# Mutations in a minibinder against a putative Lachnospiraceae acetyltransferase

The starting design is a 78-residue minibinder that sits against a putative acetyltransferase from Lachnospiraceae. Two binder strands and the loop between them form the middle of the interface, and the binder's helices reach neighbouring patches. All structures and outcomes here are computational predictions, and none has been verified in the laboratory.

Target sequence: MDGKAVRPFQAGDLDAVMEIWLSANLQAHSFIPEEYWRENAREVRRLLPEAAVYVREEDGVPVGFIGLQGNYIAGLFVRPDRQSCGIGGELLQFAREQNSCLCLSVYKKNERALDFYLRQGFRIKAWRTDENTGEQEVSMSWRGER

Starting design: DRVRRALLRVQRLLRRFGMVVSFFGAGPAIKPLRRLSPAEERLFEELERVLRRHLPRYDEPEGAMAAYDDLERVLRAQ

Co-folded model of the target and the binder:
Amino acid sequence: MDGKAVRPFQAGDLDAVMEIWLSANLQAHSFIPEEYWRENAREVRRLLPEAAVYVREEDGVPVGFIGLQGNYIAGLFVRPDRQSCGIGGELLQFAREQNSCLCLSVYKKNERALDFYLRQGFRIKAWRTDENTGEQEVSMSWRGER
Amino acid sequence: DRVRRALLRVQRLLRRFGMVVSFFGAGPAIKPLRRLSPAEERLFEELERVLRRHLPRYDEPEGAMAAYDDLERVLRAQ
């Protein structure tokens, strides 16, 4: 338990984080051609430092991460073999502790992610077709109650 | 950092129109955060065209700066 923590991204995490990013997106988005994700990986690698990135580690090894741009969740990813272990919820709770409201976009066909956010209290706000992929996306938001 | 400050300015302006620049899904893209008005839809389409023109060089600092400068110019014309 004490070897499991959410912490700020460090430069040494980059290779592990990029492997998580690629593998999670390939698993979650089988309706999008695999080459789409592989071709964009270089740009994501360059853009990661532009977001507030937090890593969930187990004994120093990244197993998931969340990227924030203010209150926008730019991405939340968990290594495929560690999904359904509560890691996504831990990363989201970390974001909630930093923000009184959160928003994000998710592909409609990514049913696991959509269901996860609905169970976490996010509400659907709008949808549209993503012109880059031709796939329908939903905008979702959450607001903390006090 | 010049690039980061330009990005933050663009993000702030975009938020006024219910939009954000998103980085982690498929590289940079403009994402609506809510249903847009017809005027906001036209703005969104123009911003998408502008960003797409810059994508080939976006992974260079000068290319990213050019993208943010053009996005900011469009946003401030509203």

In the binder's central loop, Phe24 lies among target Leu48, Ala51, Gly67, Ala74, Gly75 and Phe77 and makes a backbone hydrogen bond to target Trp21. Binder Val20, Ser22 and Leu33 gather around target Tyr72. Salt bridges join binder Lys31, Arg52 and Asp59 to target Glu137, Glu131 and Arg42, respectively.

Each candidate is made from, and compared with, the best design so far, called the reference.

## F24D

F24D is predicted to weaken binding greatly. Aspartate replaces the binder's phenyl ring in a largely nonpolar pocket, and the model no longer places the binder reliably. Burying a charge while losing the ring's surface is the likely cost. The starting design remains the reference.

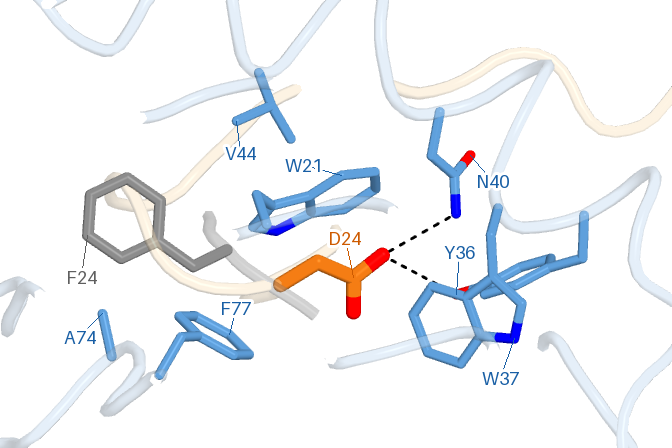
F24D, with the old side chain in gray, the new one in orange, and target residues including Trp21, Ala74 and Phe77 in blue. Each close-up shows one of several predicted models, with close polar atoms joined by dashes; only those that persist from model to model count as bonds in the text.

## A26Q

A26Q leaves the prediction about where it was. Alanine and glutamine at this binder loop position both rest against target Tyr36, so the longer side chain appears to add little. Elsewhere, target Glu131 loses both its salt bridge with binder Arg52 and its like-charge neighbour, binder Glu48. The mutation is not kept.

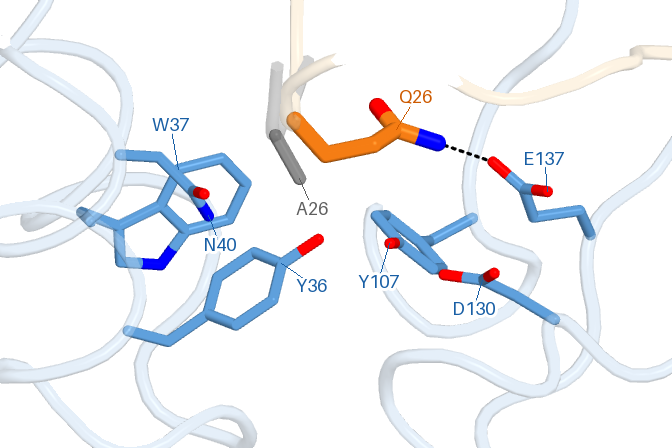
A26Q beside target Tyr36, Trp37 and Asn40.

## F24Y

With F24Y, the candidate comes out roughly level with the reference. Tyrosine keeps the backbone hydrogen bond to target Trp21 and most of the pocket contacts, touching target Phe65 instead of Phe77. The pocket seems to accept a hydroxyl when the aromatic ring remains. Binder Phe24 stays.

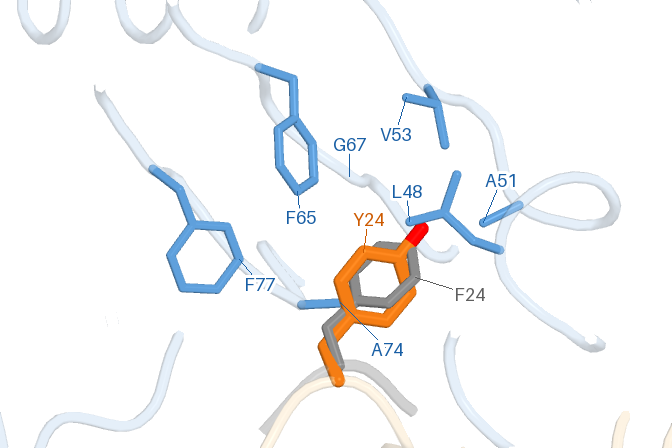
F24Y among target Leu48, Ala51, Phe65 and Phe77.

## L33Y

The predicted effect of L33Y is positive. Just past the binder's second strand, tyrosine touches target Tyr72 and Cys103, as leucine did. Binder Val3, Arg4 and Leu7 now meet target Arg46, Glu50 and Leu47, while hydrogen bonds to target Asn71 and Ser139 disappear. The gain may therefore reflect closer seating of the binder's first helix. This candidate becomes the reference.

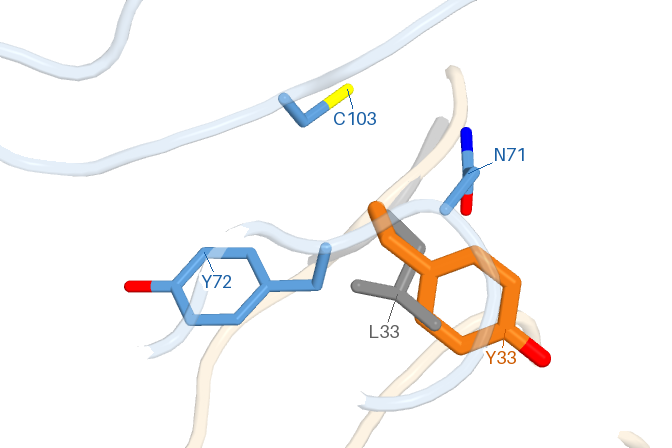
L33Y near target Asn71, Tyr72 and Cys103, with the old binder laid onto the new pose.

## V21Q

V21Q brings a large predicted loss and is dropped. Val21, in the binder's first strand, makes a backbone hydrogen bond to target Gln69, whereas the glutamine variant has no dependable placement. Glutamine could make the same backbone bond, so that contact does not explain the result. Valine's preference for strands may matter.

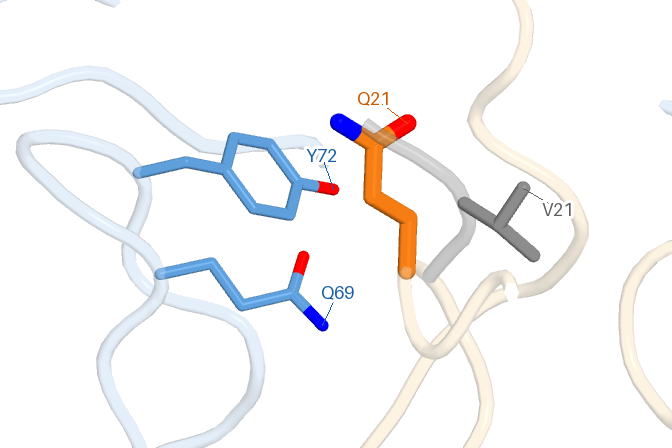
V21Q with target Gln69 and Tyr72.

## L8R/K31W

The L8R/K31W candidate is much less likely to bind, by the model. Binder Leu8 only grazes target Glu50, but binder Lys31 lies along target Tyr72 and Ser105 and pairs with Glu137. With both mutations, the binder's position becomes uncertain. Trading that salt bridge for a bulky neutral ring is a plausible cause, although this candidate alone cannot separate the two changes. The reference stands.

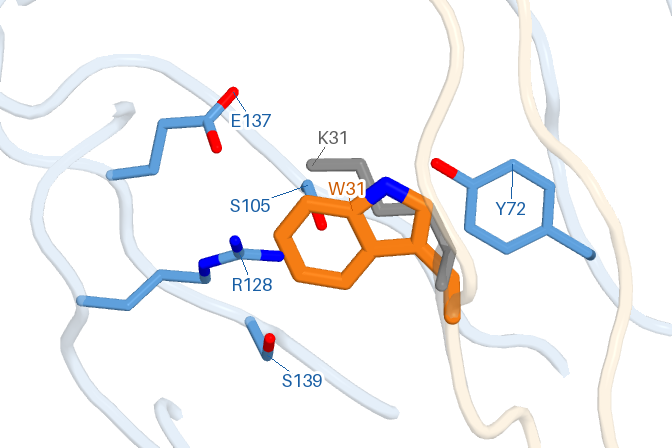
K31W among target Tyr72, Ser105, Arg128 and Glu137.

## F23H/F44W

F23H/F44W comes out behind in the prediction. In the binder's central loop, histidine keeps phenylalanine's contact with target Leu47, loses Gln69 and adds a backbone hydrogen bond to Asn40. In the second helix, tryptophan leans on target Arg128 as phenylalanine did. Binder Val3 and Leu7 lose their target contacts, which suggests a looser first helix, but neither mutation can be singled out. Both are discarded.

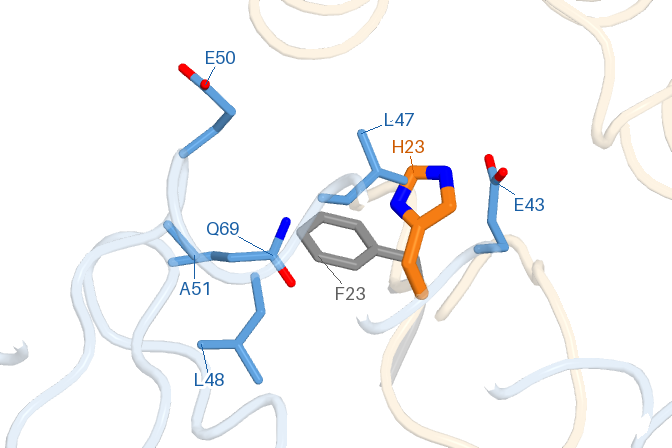
F23H near target Leu47, Leu48 and Gln69.

## F24L

For F24L, the predicted effect is strongly negative. Leucine retains the backbone hydrogen bond to target Trp21 and still touches Leu48, Gly67 and Ala74, but no longer reaches Ala51. Binder Val3 and Leu7 also lose contacts, and binder Gly25 loses its bond to target Asn40. Nonpolar character alone seems insufficient for a pocket that suits a larger, flat ring. Phenylalanine is retained.

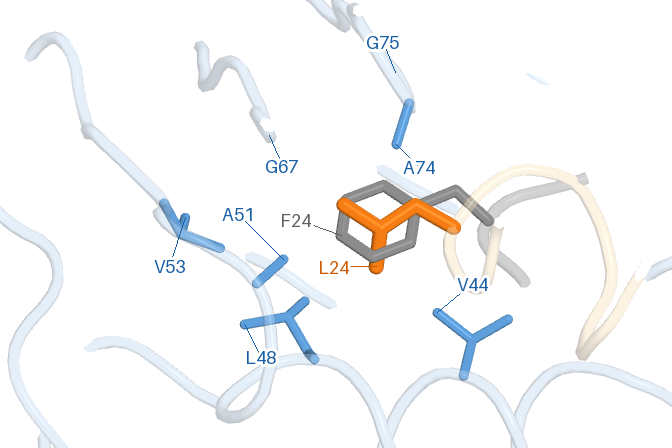
F24L among target Leu48, Ala51, Gly67 and Ala74.

## S22N/G25I

S22N/G25I falls far behind in the prediction and is not kept. In the reference, binder Ser22 lightly brushes target Gln69, Tyr72 and Ala74, and binder Gly25 makes a backbone hydrogen bond to target Asn40. The model finds no convincing arrangement for the mutant. Isoleucine may crowd the loop or resist a bend that glycine allows, though asparagine could also contribute.

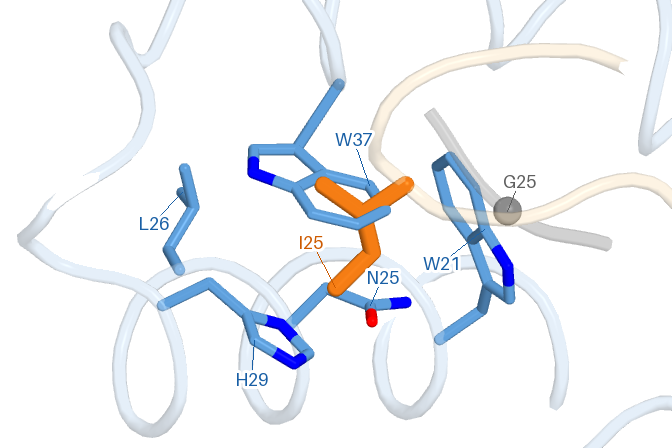
G25I near target Trp21, Asn25 and Trp37, with the variant laid onto the earlier design's pose.

## F24N/A26Q

A large predicted loss follows from F24N/A26Q. Binder Phe24 fills the pocket and Ala26 touches target Tyr36 and Trp37, but the mutant does not dock reliably. Because A26Q alone is about neutral in the starting design, the small polar asparagine is the likelier cause. Neither mutation is carried forward.

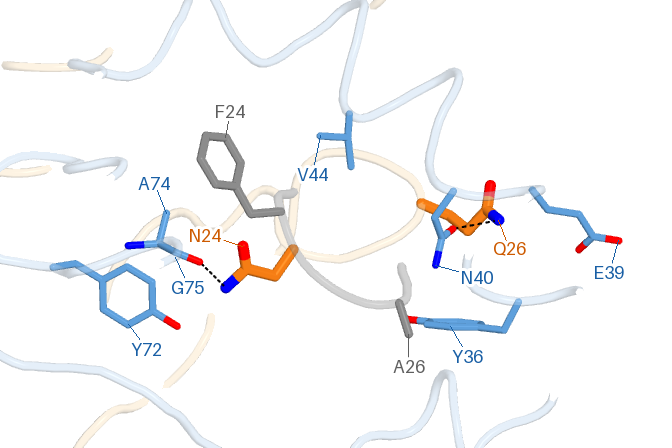
F24N/A26Q with target Tyr36, Asn40, Val44 and Ala74.

## F24P

By the model, F24P makes binding far less likely. Proline removes the binder's aromatic ring from the pocket and constrains a stretch of backbone that bonds to target Trp21. Either effect could explain why no trustworthy complex emerges. The reference is unchanged.

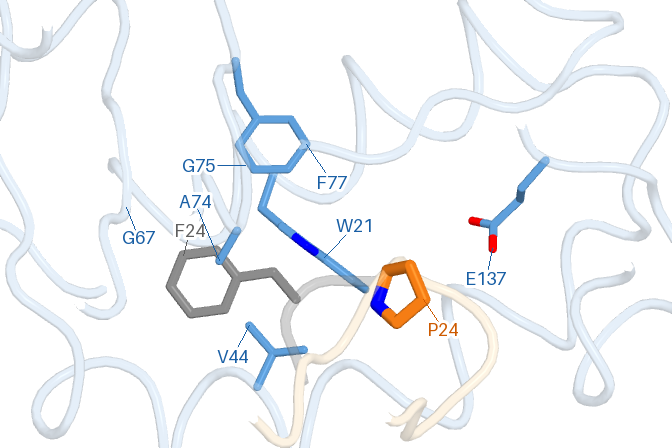
F24P near target Trp21, Ala74 and Phe77, with the variant laid onto the earlier design's pose.

## L7F

L7F has no clear predicted effect. Leucine and phenylalanine on the binder's first helix both lie against target Leu47. Binder Phe23 gains contacts with target Asn40, Leu48 and Ala51, while binder Val20 parts from target Gln69. The larger side chain appears tolerated without benefit, and leucine stays.

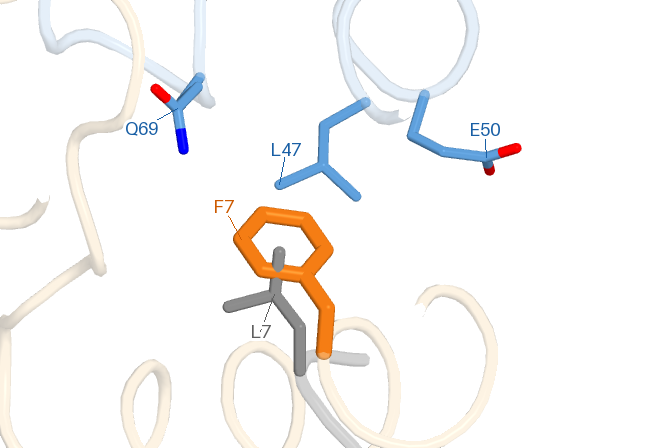
L7F beside target Leu47, Glu50 and Gln69.

## S22D/Y33T

S22D/Y33T is predicted to strengthen binding. Where serine made only glancing contact, binder Asp22 sits against target Tyr72 and hydrogen-bonds to it, a natural pairing of carboxylate and hydroxyl. Binder Thr33 keeps the contact with target Cys103 but gives up Tyr72, which gains a hydrogen bond from binder Lys31. Better polar contacts around that tyrosine may explain the gain, though neither mutation is isolated. Both enter the reference.

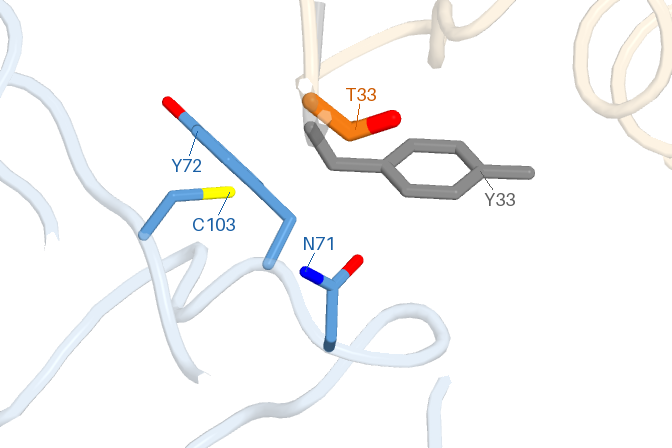
Y33T with target Asn71, Tyr72 and Cys103.

## L8R

L8R on its own yields a predicted gain and is carried forward. Leucine on the binder's first helix scarcely reaches target Glu50, whereas the longer, positive arginine forms a salt bridge with it. Binder Leu7 and Phe23 also come into contact with that glutamate. This points to K31W as the likely source of the earlier L8R/K31W loss, although the reference has since changed.

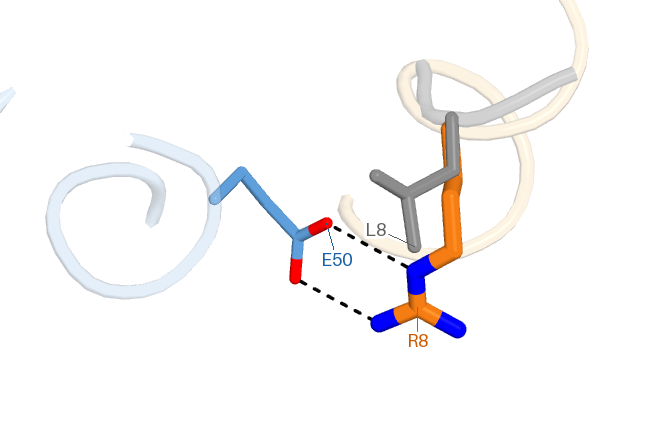
L8R and target Glu50.

## D22S/F24K

D22S/F24K is predicted to weaken binding sharply. It removes the binder carboxylate that bonds to target Tyr72 and puts a positive charge at the pocket position, leaving the binder without a settled placement. Earlier references dock with Ser22, so lysine is probably the main problem. The pair is set aside.

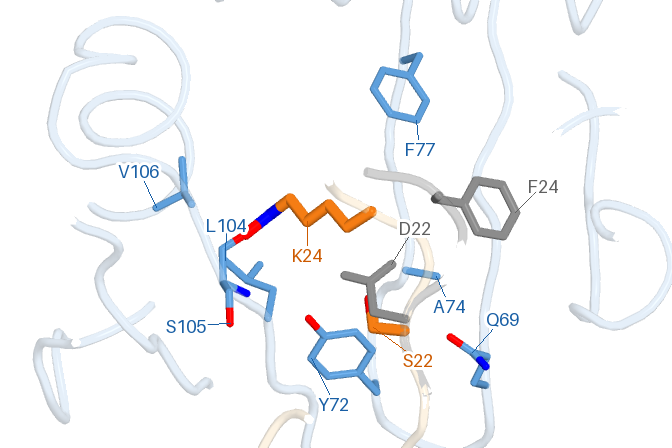
D22S/F24K among target Gln69, Tyr72, Ala74 and Phe77.

## R35D/Y68F

R35D/Y68F comes out ahead in the prediction. Binder Arg35, in a loop, has no lasting target partner, whereas aspartate forms a salt bridge with target Lys125. In the binder's third helix, Tyr68 only skims target Leu47, and phenylalanine settles against it. Charge matching and a closer nonpolar fit could both help, and their shares are unknown. The candidate becomes the reference.

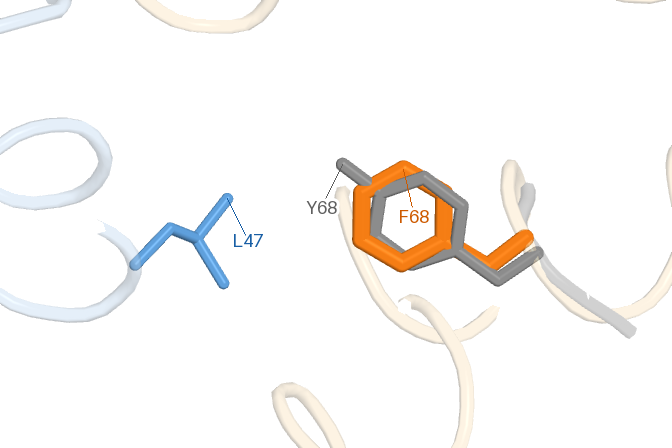
Y68F and target Leu47.

## F68L

The predicted effect of F68L is negative. Binder Phe68 rests on target Leu47, while leucine keeps no consistent target contact, probably because it is shorter. Binder Phe23 also loses touch with target Leu48. The reference keeps Phe68.

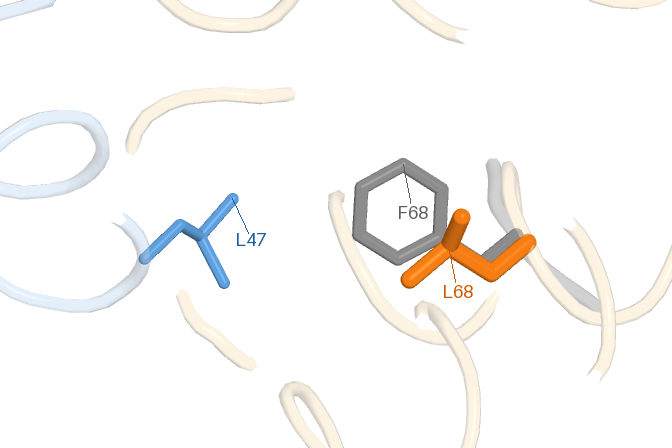
F68L and target Leu47.

## The best design and what the target favors

The best design carries L8R/S22D/L33T/R35D/Y68F relative to the start. It comes out far ahead of the starting design in the prediction, and its interface is modelled with confidence.

Final design: DRVRRALRRVQRLLRRFGMVVDFFGAGPAIKPTRDLSPAEERLFEELERVLRRHLPRYDEPEGAMAAFDDLERVLRAQ

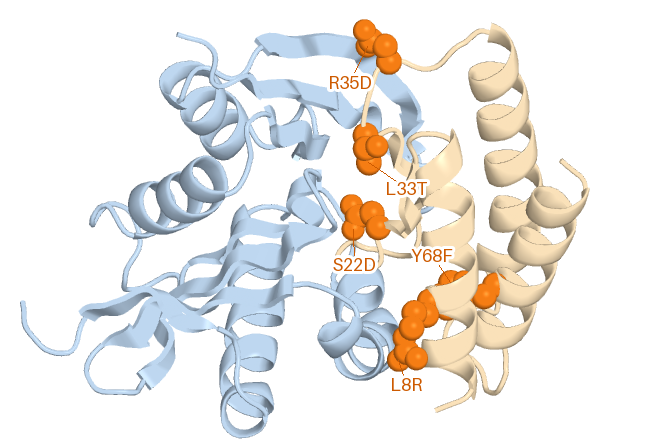
The whole final complex, with the target in pale blue, the binder in pale orange and side chains that differ from the start as orange spheres.

Above all, the predictions favor an aromatic ring at binder position 24, in the pocket lined by target Leu48, Ala51, Phe65, Gly67 and Ala74. Phenylalanine and tyrosine fare about equally. Nearby, target Leu47 suits nonpolar binder partners: leucine or phenylalanine at position 7, and phenylalanine at 23 and 68.

Around this core, the favored side chains are polar or complementary in charge. Binder Asp22 and Lys31 hydrogen-bond to target Tyr72, with a small threonine sufficient at position 33 alongside them. Binder Arg8, Lys31 and Asp35 pair with target Glu50, Glu137 and Lys125, respectively.

In the binder, the predictions argue against leucine, proline, or a charged or small polar residue at position 24, against glutamine in place of Val21, and against leucine at 68. Evidence from paired mutations, which is less direct, also favors keeping Phe23 and avoiding bulky replacements for Gly25 and Lys31.